# Design review: a minibinder for a glutamine amidotransferase domain-containing protein

The surface covered by the binder consisted mostly of loops and strands, with a few helical residues. It belonged to the target, a glutamine amidotransferase domain-containing protein from Alphaproteobacteria, whose sequence here may represent a single domain.

Target sequence: MAAVSRVGPVRSGPHTSTRLHRRRGTCRAFSGPPARARVPAFLPQAEGHYAGMPGKALLVIQMDKARDDRVSAWLTRHGYELDYRFAAHGDALPDPATADHELAVVYGGPQSANETDEKPYLQDEIEFIRGWCDRERPLLGLCLGAQLLGKAYGGQVGPHPDGLNEIGYADIAPTMAGRELIPEPMRVFHWHTEGVETPPDGERLAEGAVFPNQAFRLGAHAYGLQFHPETTVEIFSNWIQEAGHMLEWPGAQPKDAIFADAKQYDPKLAQWLDGFMQRWLGER

Starting minibinder, 66 residues: MNYEENYQAVEGYQALLRASAASGGNSEAVLKEYQRLLKENDFSKKAKAILERLVKRLLKRIEESQ

Computed backbone of the complex, before any changes:
């Protein structure tokens, strides 16, 4: 049974977020990143999403260089129009009740999910996530995005008790619940300093030794992935170039070991992500 | 910087964290795994020192949770 096997929007959820209020003093004129040009997709014969009209994908980014990752590339190849929102730069998040997007992806970034006082836009993202997922709308949280998703539903976010970080490749293993999505152990790319509990109503799908929660599901359509399947070798090569001092931090993998593991494991991670996106958003 | 020795120590420590989880926080299980790691791996002197410090922290947390 696929993790995203539910069909059609289910609009009958009784829980409505009552905390939807503005924290920002002003909304800037919307000038977020342009949508990419669309490439026609092969039209499937099966029912499901409106096959002749590819939808819009909402991409919430936390840093300026989050584009051209594997998730955005998959969406472009499948005919989605990309709507980038950079809340840290004042972009408004759409109303979860009325937005016409087919899905939302919340990306990682250098922030802590706990910095909501210093960075009020993180609270806006948490409230958006809650309104979106309470309506059973498809959402994928990546790294910080997974932590914001967990936090929105009561999961605690924090550092490792020994001060360890996950930067580079580390092993994850599926739970029983996660085996359809992650059929076997994987060695996957990480770049994070905090972890998130599985929220009380969530289901853990994968585990790790340093940070126990590596993947979780909330309801039928929301997923949090602590690791970075979306990040290409080119992207994290740039991260190493710009933030290589982090490779000195406890638990970080040496640069040469990262690239050696990438040679062996990056193609498998790319293949896994392609399958994940198909299961999450595909018609089966 | 001694990135490789930090990495070597943390890779070893991951096995100890797994042994702790699998045994429900049992100090003897952790120490048995630690002895196995030291016997089966060629840790540098510096990596051993880092790992020993991490092991002591883990064992202390186990003791405090009893």
């Amino acid at each position: 049974m696929a993790a995203v096997s539910r069909v059609g929007p289910v609009r009958s959820g009784p829980h409505t977020s009552t905390r939807l209020h503005r924290r920002r003093g002003t909304c800037r004129a919307f000038s977020g990143p342009p949508a990419r040009a669309r490439v026609p997709a092969f039209l499937p014969q099966a029912e499901g999403h409106y096959a002749g009209m590819p939808g819009k994908a909402l991409l919430v980014i936390q840093m300026d260089k989050a584009r051209d990752d594997r998730v955005s590339a998959w969406l472009t190849r499948h005919g989605y129009e990309l709507d980038y929102r950079f809340a840290a730069h004042g972009d408004a998040l759409p109303d979860p009740a009325t937005a016409d997007h087919e899905l939302a992806v919340v990306y990682g970034g250098p922030q802590s999910a706990n910095e909501t006082d210093e960075k009020p836009y993180l609270q806006d993202e948490i409230e958006f996530i809650r309104g979106w997922c309470d309506r059973e709308r498809p959402l994928l949280g990546l790294c910080l995005g997974a932590q914001l998703l967990g936090k929105a539903y009561g999961g605690q976010v924090g550092p490792h008790p020994d001060g360890l970080n996950e930067i580079g490749y580390a092993d994850i293993a599926p739970t029983m619940a996660g085996r359809e999505l992650i059929p076997e152990p994987m060695r996957v790319f990480h770049w994070h300093t905090e972890g998130v509990e599985t929220p009380p109503d969530g289901e853990r799908l994968a585990e790790g030794a340093v940070f126990p929660n590596q993947a979780f599901r909330l309801g039928a359509h929301a997923y949090g992935l602590q690791f970075h399947p979306e990040t290409t070798v080119e992207i994290f090569s740039n991260w190493i170039q710009e933030a290589g001092h982090m490779l000195e931090w406890p638990g970080a993998q040496p640069k040469d070991a990262i690239f050696a593991d990438a040679k062996q494991y990056d193609p498998k991670l790319a293949q896994w992500l392609d399958g994940f996106m198909q299961r999450w958003l595909g018609e089966r | 910087m001694n990135y490789e020795e930090n990495y070597q120590a943390v890779e070893g420590y991951q096995a100890l964290l797994r042994a702790s989880a699998a045994s429900g926080g049992n100090s003897e299980a952790v120490l048995k795994e630690y002895q196995r790691l030291l016997k089966e791996n060629d840790f540098s002197k510096k990596a051993k020192a880092i790992l020993e410090r991490l092991v002591k922290r883990l064992l202390k947390r186990i003791e405090e949770s009893q």

All structures and outcomes in this review came from prediction rather than measurement. Each variant was built on and compared with the best design so far, called the reference. The first reference was the starting design, which could not be placed on the target with confidence.

## 1. p.Gln8Lys + p.Ile50Leu

The edits replaced Gln8 in binder helix 1 and Ile50 in helix 3, neither of which had assignable contacts. The variant was predicted to bind the target far more tightly than the reference, and both edits were carried forward. Leu50 rested against target Asp162 and Leu164, while Lys8 found no consistent partner. Leucine's shape may have suited that loop better, although neither edit was tested separately.

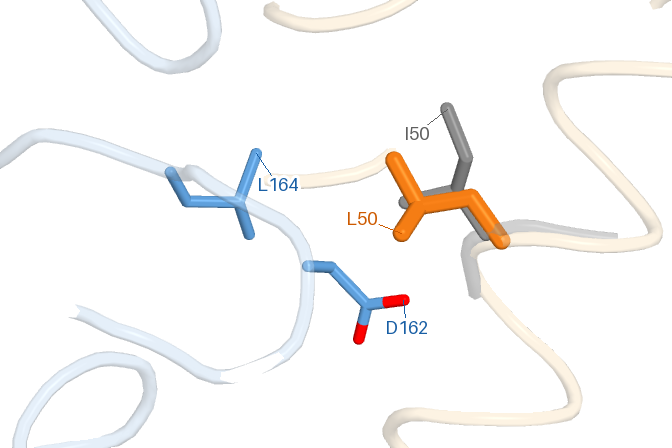
Binder edit p.Ile50Leu beside target Asp162 and Leu164, with the old side chain gray, the new one orange and target residues blue. Only one of the repeated predictions is pictured each time, with dashes for its possible hydrogen bonds; some don't hold up in repeat predictions, and the text doesn't count them.

## 2. p.Glu11Arg + p.Leu17Asp

In binder helix 1, Glu11 had formed a salt bridge with target Arg187, and Leu17 had lain against target Asp171, Ile172, Gly208 and Ala209. The variant was predicted to bind much less strongly and was dropped. No reliable binding arrangement remained. Repulsion was a plausible cause, since the edits would put arginine near target Arg187 and aspartate near target Asp171.

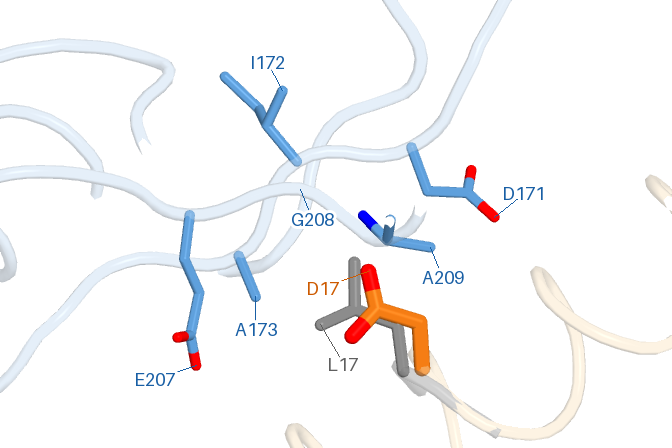
Binder edit p.Leu17Asp with target Asp171, Ile172, Ala173, Glu207, Gly208 and Ala209.

## 3. p.Glu11Ala + p.Gln14Ala

Alanine replaced binder Glu11, the partner of target Arg187, and binder Gln14, which had touched target Ala170 and hydrogen-bonded to the backbone of target Asp171. Predicted affinity fell sharply relative to the reference, which stayed in place. The variant had no dependable position, perhaps because methyl groups could replace neither polar link to the target's strands.

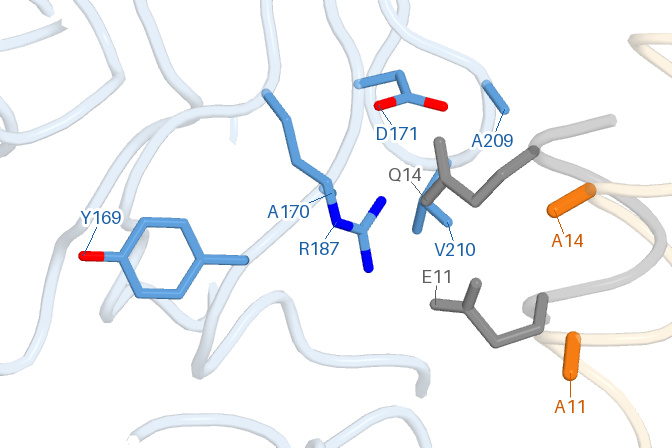
Binder edits p.Glu11Ala + p.Gln14Ala near target Ala170, Asp171 and Arg187.

## 4. p.Tyr13Asp + p.Arg57Asp

Binder Tyr13, in helix 1, had leaned on target Ala209 and hydrogen-bonded to its backbone. Binder Arg57, in helix 3, had touched target Pro161 and formed a salt bridge with Asp162. The variant was expected to bind far less tightly than the reference and was set aside. Its placement became uncertain. An acid facing target Asp162 could have turned attraction into repulsion, though the edit at binder position 13 may also have contributed.

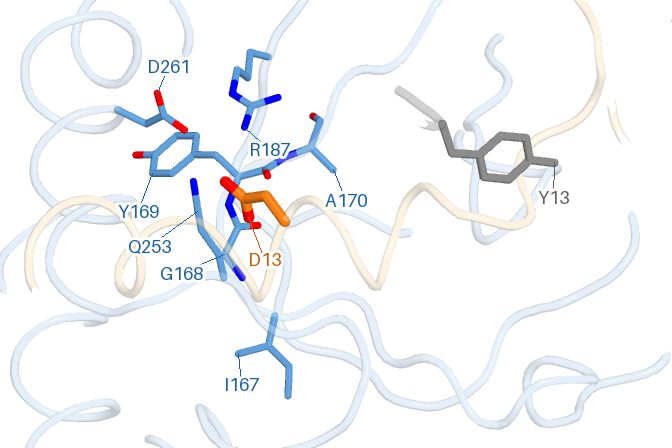
Binder edit p.Tyr13Asp with target residues including Tyr169, Ala170, Arg187 and Gln253.

## 5. p.Asn6Glu + p.Arg18Tyr

In binder helix 1, Asn6 had touched target Pro250. Binder Arg18 had lain against target Asp171 in a salt bridge, close to the like charge of target Arg187. Binding was predicted to be much weaker, so the reference stood. No trustworthy complex emerged. Losing the bridge may have outweighed any relief from repulsion, and glutamate may have been a poor neighbour for a nonpolar proline.

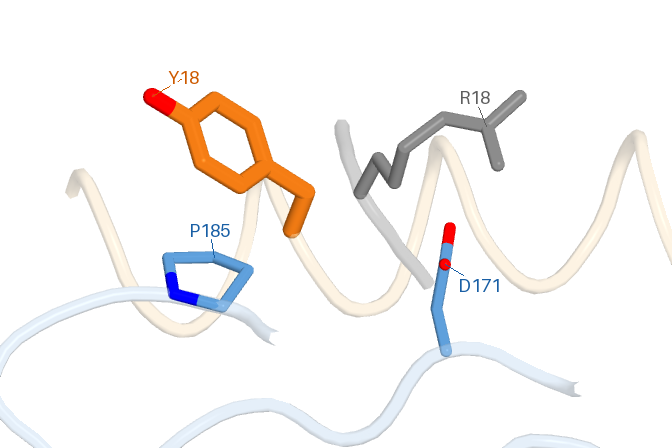
Binder edit p.Arg18Tyr beside target Asp171 and Pro185.

## 6. p.Tyr7Met + p.Gln14His

Binder Tyr7, in helix 1, had rested on target Gln253 and Pro254, while binder Gln14 had met target Ala170 and the Asp171 backbone. Computed affinity dropped far below that of the reference, and neither edit was kept. New contacts could not be assigned. Methionine lacked a flat ring to lay against proline, and histidine may have missed glutamine's hydrogen-bond geometry.

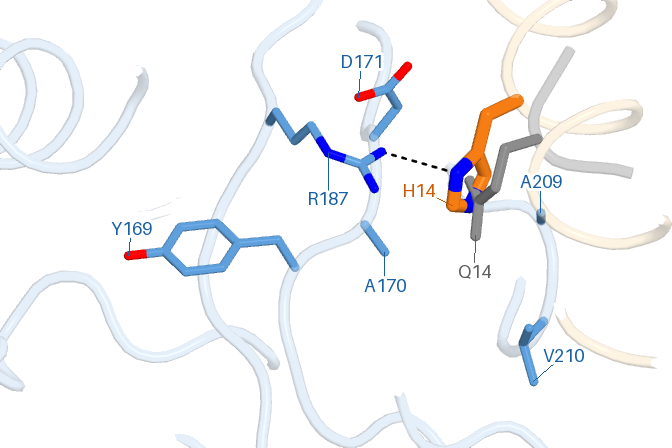
Binder edit p.Gln14His near target Tyr169, Ala170, Asp171 and Arg187.

## 7. p.Val10Ala + p.Leu50Met

Binder Val10 and Leu50 had converged on target Leu164 from helices 1 and 3, with Leu50 also touching target Asp162. The variant was predicted to bind the target much less tightly and was discarded. It had no well-defined seat on the surface. A smaller side chain on one helix and a more flexible one on the other may have loosened the hydrophobic packing around target Leu164.

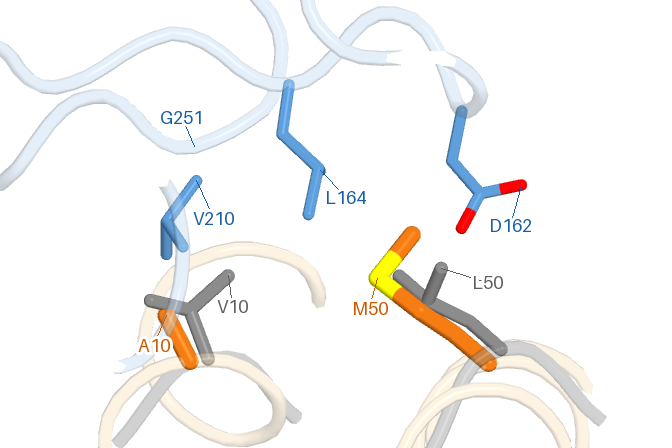
Binder edits p.Val10Ala + p.Leu50Met with target Asp162, Leu164, Val210 and Gly251.

## 8. p.Asn6Tyr

Tyrosine replaced binder Asn6, whose partner had been target Pro250. The variant was predicted to bind far more strongly and became the reference. Tyr6 kept the proline contact and also reached target Leu164. The gain belonged to this edit alone, probably because the larger ring covered nonpolar surface on both target loops.

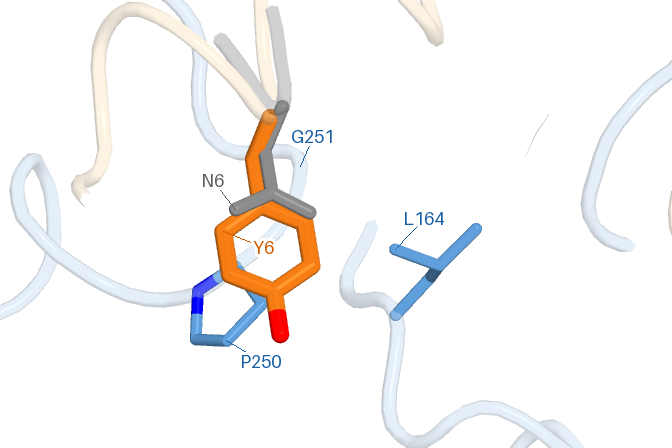
Binder edit p.Asn6Tyr beside target Leu164, Pro250 and Gly251.

## 9. p.Tyr34Lys

Binder Tyr34 sat in helix 2 and had made no persistent contact with the target. With lysine there, predicted affinity decreased greatly, and the reference was retained. The binder could no longer be placed reliably. Interface contacts did not explain this, though the tyrosine may have supported the binder's own fold.

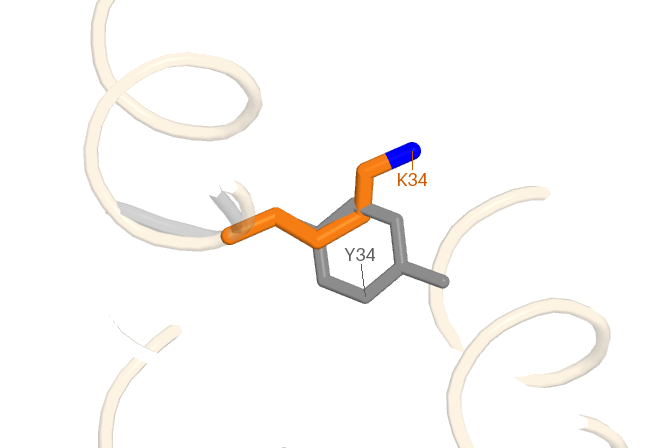
Binder edit p.Tyr34Lys, with no target residue close enough to be drawn.

## 10. p.Tyr3Lys + p.Ser27Arg

Binder Tyr3, early in helix 1, had rested against Glu248 in a target helix, while binder Ser27, in helix 2, had no regular target partner. The variant was predicted to bind far less tightly than the reference and was not pursued. Its binding geometry was unresolved. Lysine could in principle have paired with target Glu248, so ring packing may have mattered more than charge, but the paired edits left that unproven.

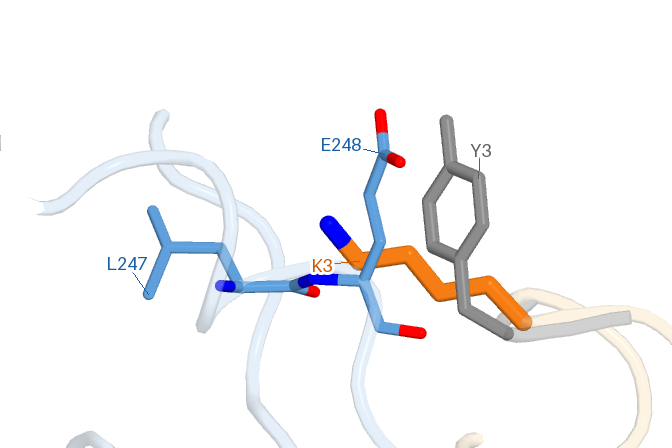
Binder edit p.Tyr3Lys near target Leu247 and Glu248.

## 11. p.Tyr7Arg + p.Ser65Gln

Binder Tyr7 had covered target Gln253 and Pro254 and, in this reference, hydrogen-bonded to Gln253. Binder Ser65, in helix 3, had made no lasting target contact. The variant was expected to bind much less strongly, leaving the reference unchanged. No credible arrangement was found. As with methionine earlier, losing the ring at binder position 7 was a likely cause, although both tests included another edit.

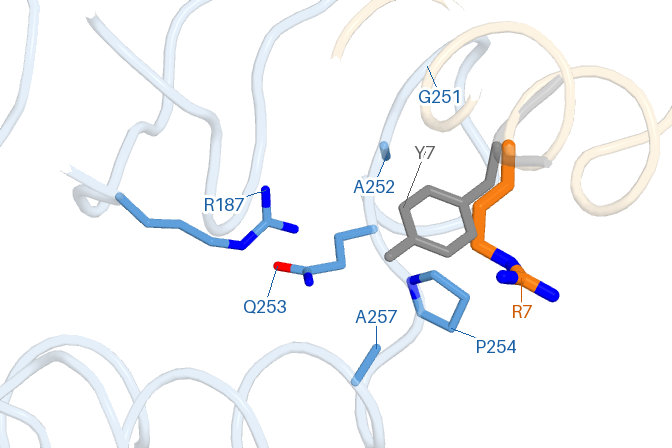
Binder edit p.Tyr7Arg with target Ala252, Gln253, Pro254 and Ala257.

## 12. p.Arg57His

Histidine replaced binder Arg57, which had lain along target Pro161 and paired with Asp162. Modelled affinity decreased steeply relative to the reference, and the edit was dropped. This change alone left the binder without a convincing position. Shorter and mostly uncharged, histidine probably could not maintain the salt bridge, an explanation that also fitted the earlier aspartate.

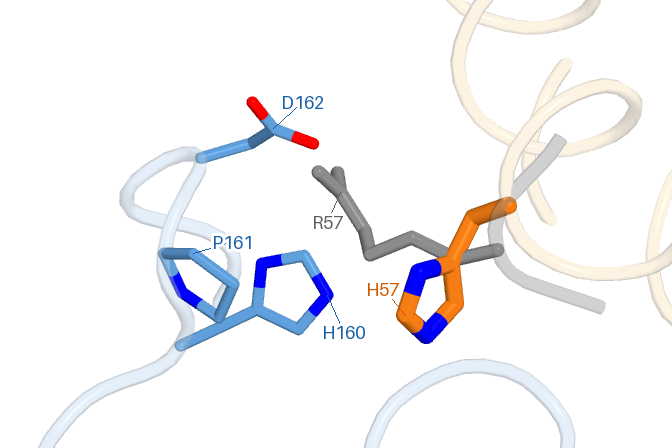
Binder edit p.Arg57His beside target His160, Pro161 and Asp162.

## 13. p.Tyr13Ala + p.Ser27Arg

Binder Tyr13 had touched target Ala209 and hydrogen-bonded to its backbone, whereas binder Ser27 had no stable target partner. The variant was predicted to bind more tightly than the reference, and both edits were carried forward. Ala13 only grazed target Ala209, and Arg27 did not consistently engage the target.

Elsewhere, binder Val10, Gln14 and Arg53 gained packing against target Val210, Asp171 and Asp162, respectively, while binder Arg61 lost a hydrogen bond to the target Ala209 backbone. Removing the bulky ring may have let the helices settle closer, though a contribution from Arg27 could not be excluded.

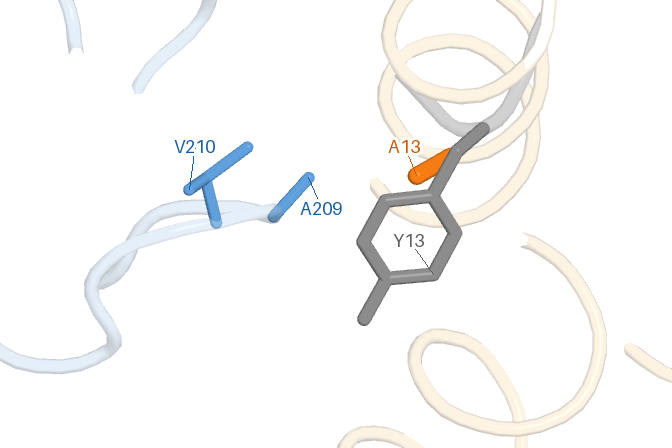
Binder edit p.Tyr13Ala near target Ala209 and Val210.

## 14. p.Leu17Tyr

Binder Leu17 had nestled against target Asp171, Ile172, Ala173, Glu207, Gly208 and Ala209. The tyrosine variant was predicted to bind less strongly and was not kept. Tyr17 hydrogen-bonded to the backbones of target Ala173 and Glu207 but no longer packed against Asp171 or Glu207. Binder Gln14 also lost its packing against target Asp171. The new hydrogen bonds apparently did not compensate for a poorer fit.

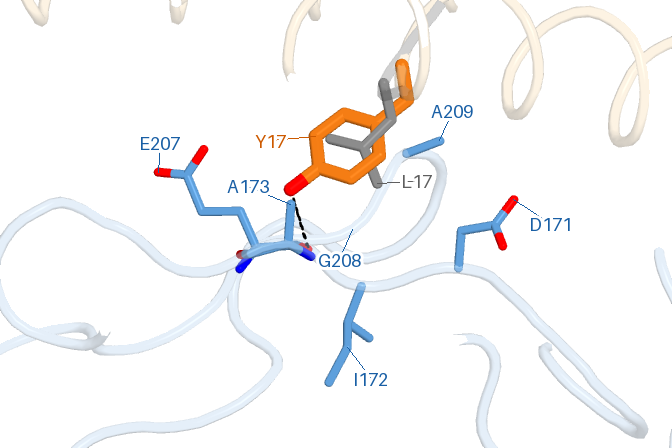
Binder edit p.Leu17Tyr with target Asp171, Ile172, Ala173, Glu207, Gly208 and Ala209.

## 15. p.Glu11Ile + p.Leu54Tyr

Binder Glu11 had paired with target Arg187, and binder Leu54, in helix 3, had touched target Leu164. Predicted affinity decreased, so the reference remained. Ile11 had no steady partner, and Tyr54 met target Ala209 instead of Leu164.

Binder Tyr7 gained contact with target Ala252, but binder Val10 lost target Leu164. Binder Gln14 exchanged its packing and backbone bond at target Asp171 for a hydrogen bond to Arg187. The missing salt bridge, the thinner cover over target Leu164, or both could have accounted for the decline.

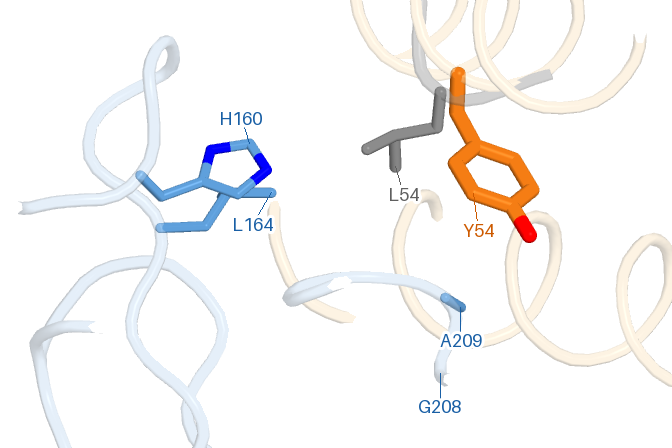
Binder edit p.Leu54Tyr near target His160, Leu164, Gly208 and Ala209.

## 16. p.Gln14Ser + p.Arg61Trp

Binder Gln14 had touched target Ala170 and Asp171 and bonded to the latter's backbone. Binder Arg61, in helix 3, had formed a salt bridge with target Glu207, hydrogen-bonded to the Gly208 backbone and touched Pro212, near the like charge of target Arg204. The variant was expected to bind less tightly than the reference and was set aside.

Ser14 hydrogen-bonded to target Asp171, Trp61 lay against target Arg204 and Glu207 with a hydrogen bond to the latter, and binder Tyr3 gained contact with target Leu247. These interactions probably did not repay the loss of glutamine's packing and arginine's salt bridge.

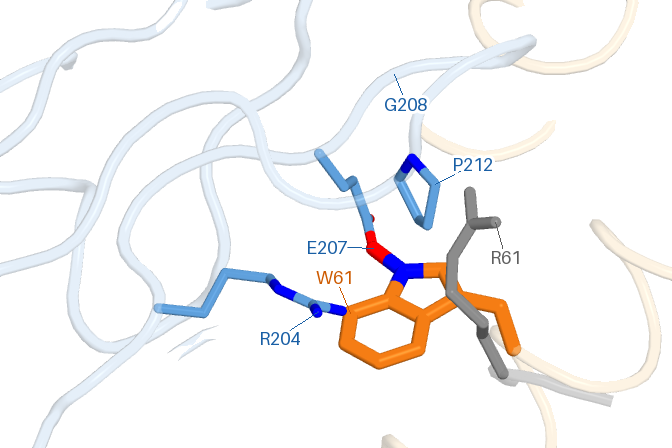
Binder edit p.Arg61Trp beside target Arg204, Glu207, Gly208 and Pro212.

## The final design

The best design was variant 13, which carried p.Asn6Tyr + p.Gln8Lys + p.Tyr13Ala + p.Ser27Arg + p.Ile50Leu. It was predicted to bind far more strongly than the starting design, through a confidently modelled interface on binder helices 1 and 3.

Final sequence: MNYEEYYKAVEGAQALLRASAASGGNREAVLKEYQRLLKENDFSKKAKALLERLVKRLLKRIEESQ

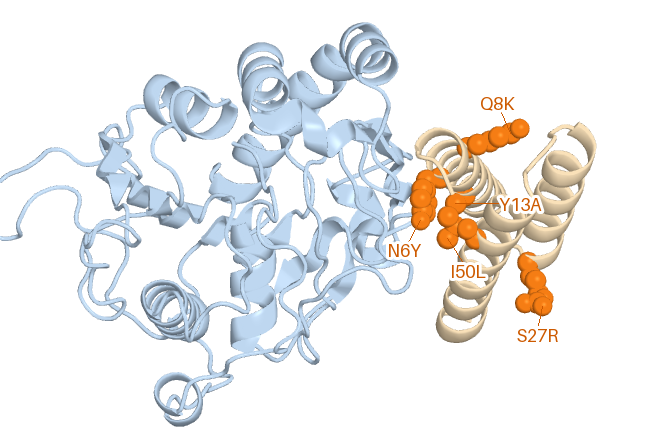
The whole final complex, with the target pale blue, the binder pale orange and side chains that differ from the start as orange spheres.

## What the target wanted from a binder

The predictions favored nonpolar cover over target Leu164, supplied by binder Tyr6, Val10, Leu50 and Leu54, with Tyr6 the only individually isolated gain. They also favored binder tyrosines at 3 and 7, against target Glu248 and Pro254 respectively, and leucine at 17 against the strands and neighbouring loop. A small residue at binder position 13 appeared to leave useful room.

Around that packing, the predictions favored long polar side chains: binder Glu11 facing target Arg187, Gln14 and Arg18 facing target Asp171, Arg53 and Arg57 facing target Asp162, and Arg61 facing target Glu207. Among these, only Arg57 was tested alone, and Arg53 was never edited.

The predictions argued against breaking those charge pairs, placing acids at binder positions 6, 13, 17 or 57, and putting tyrosine at 17 or 54, although most of that evidence came from paired edits. They also favored keeping binder Tyr34, despite its lack of a regular partner on the target.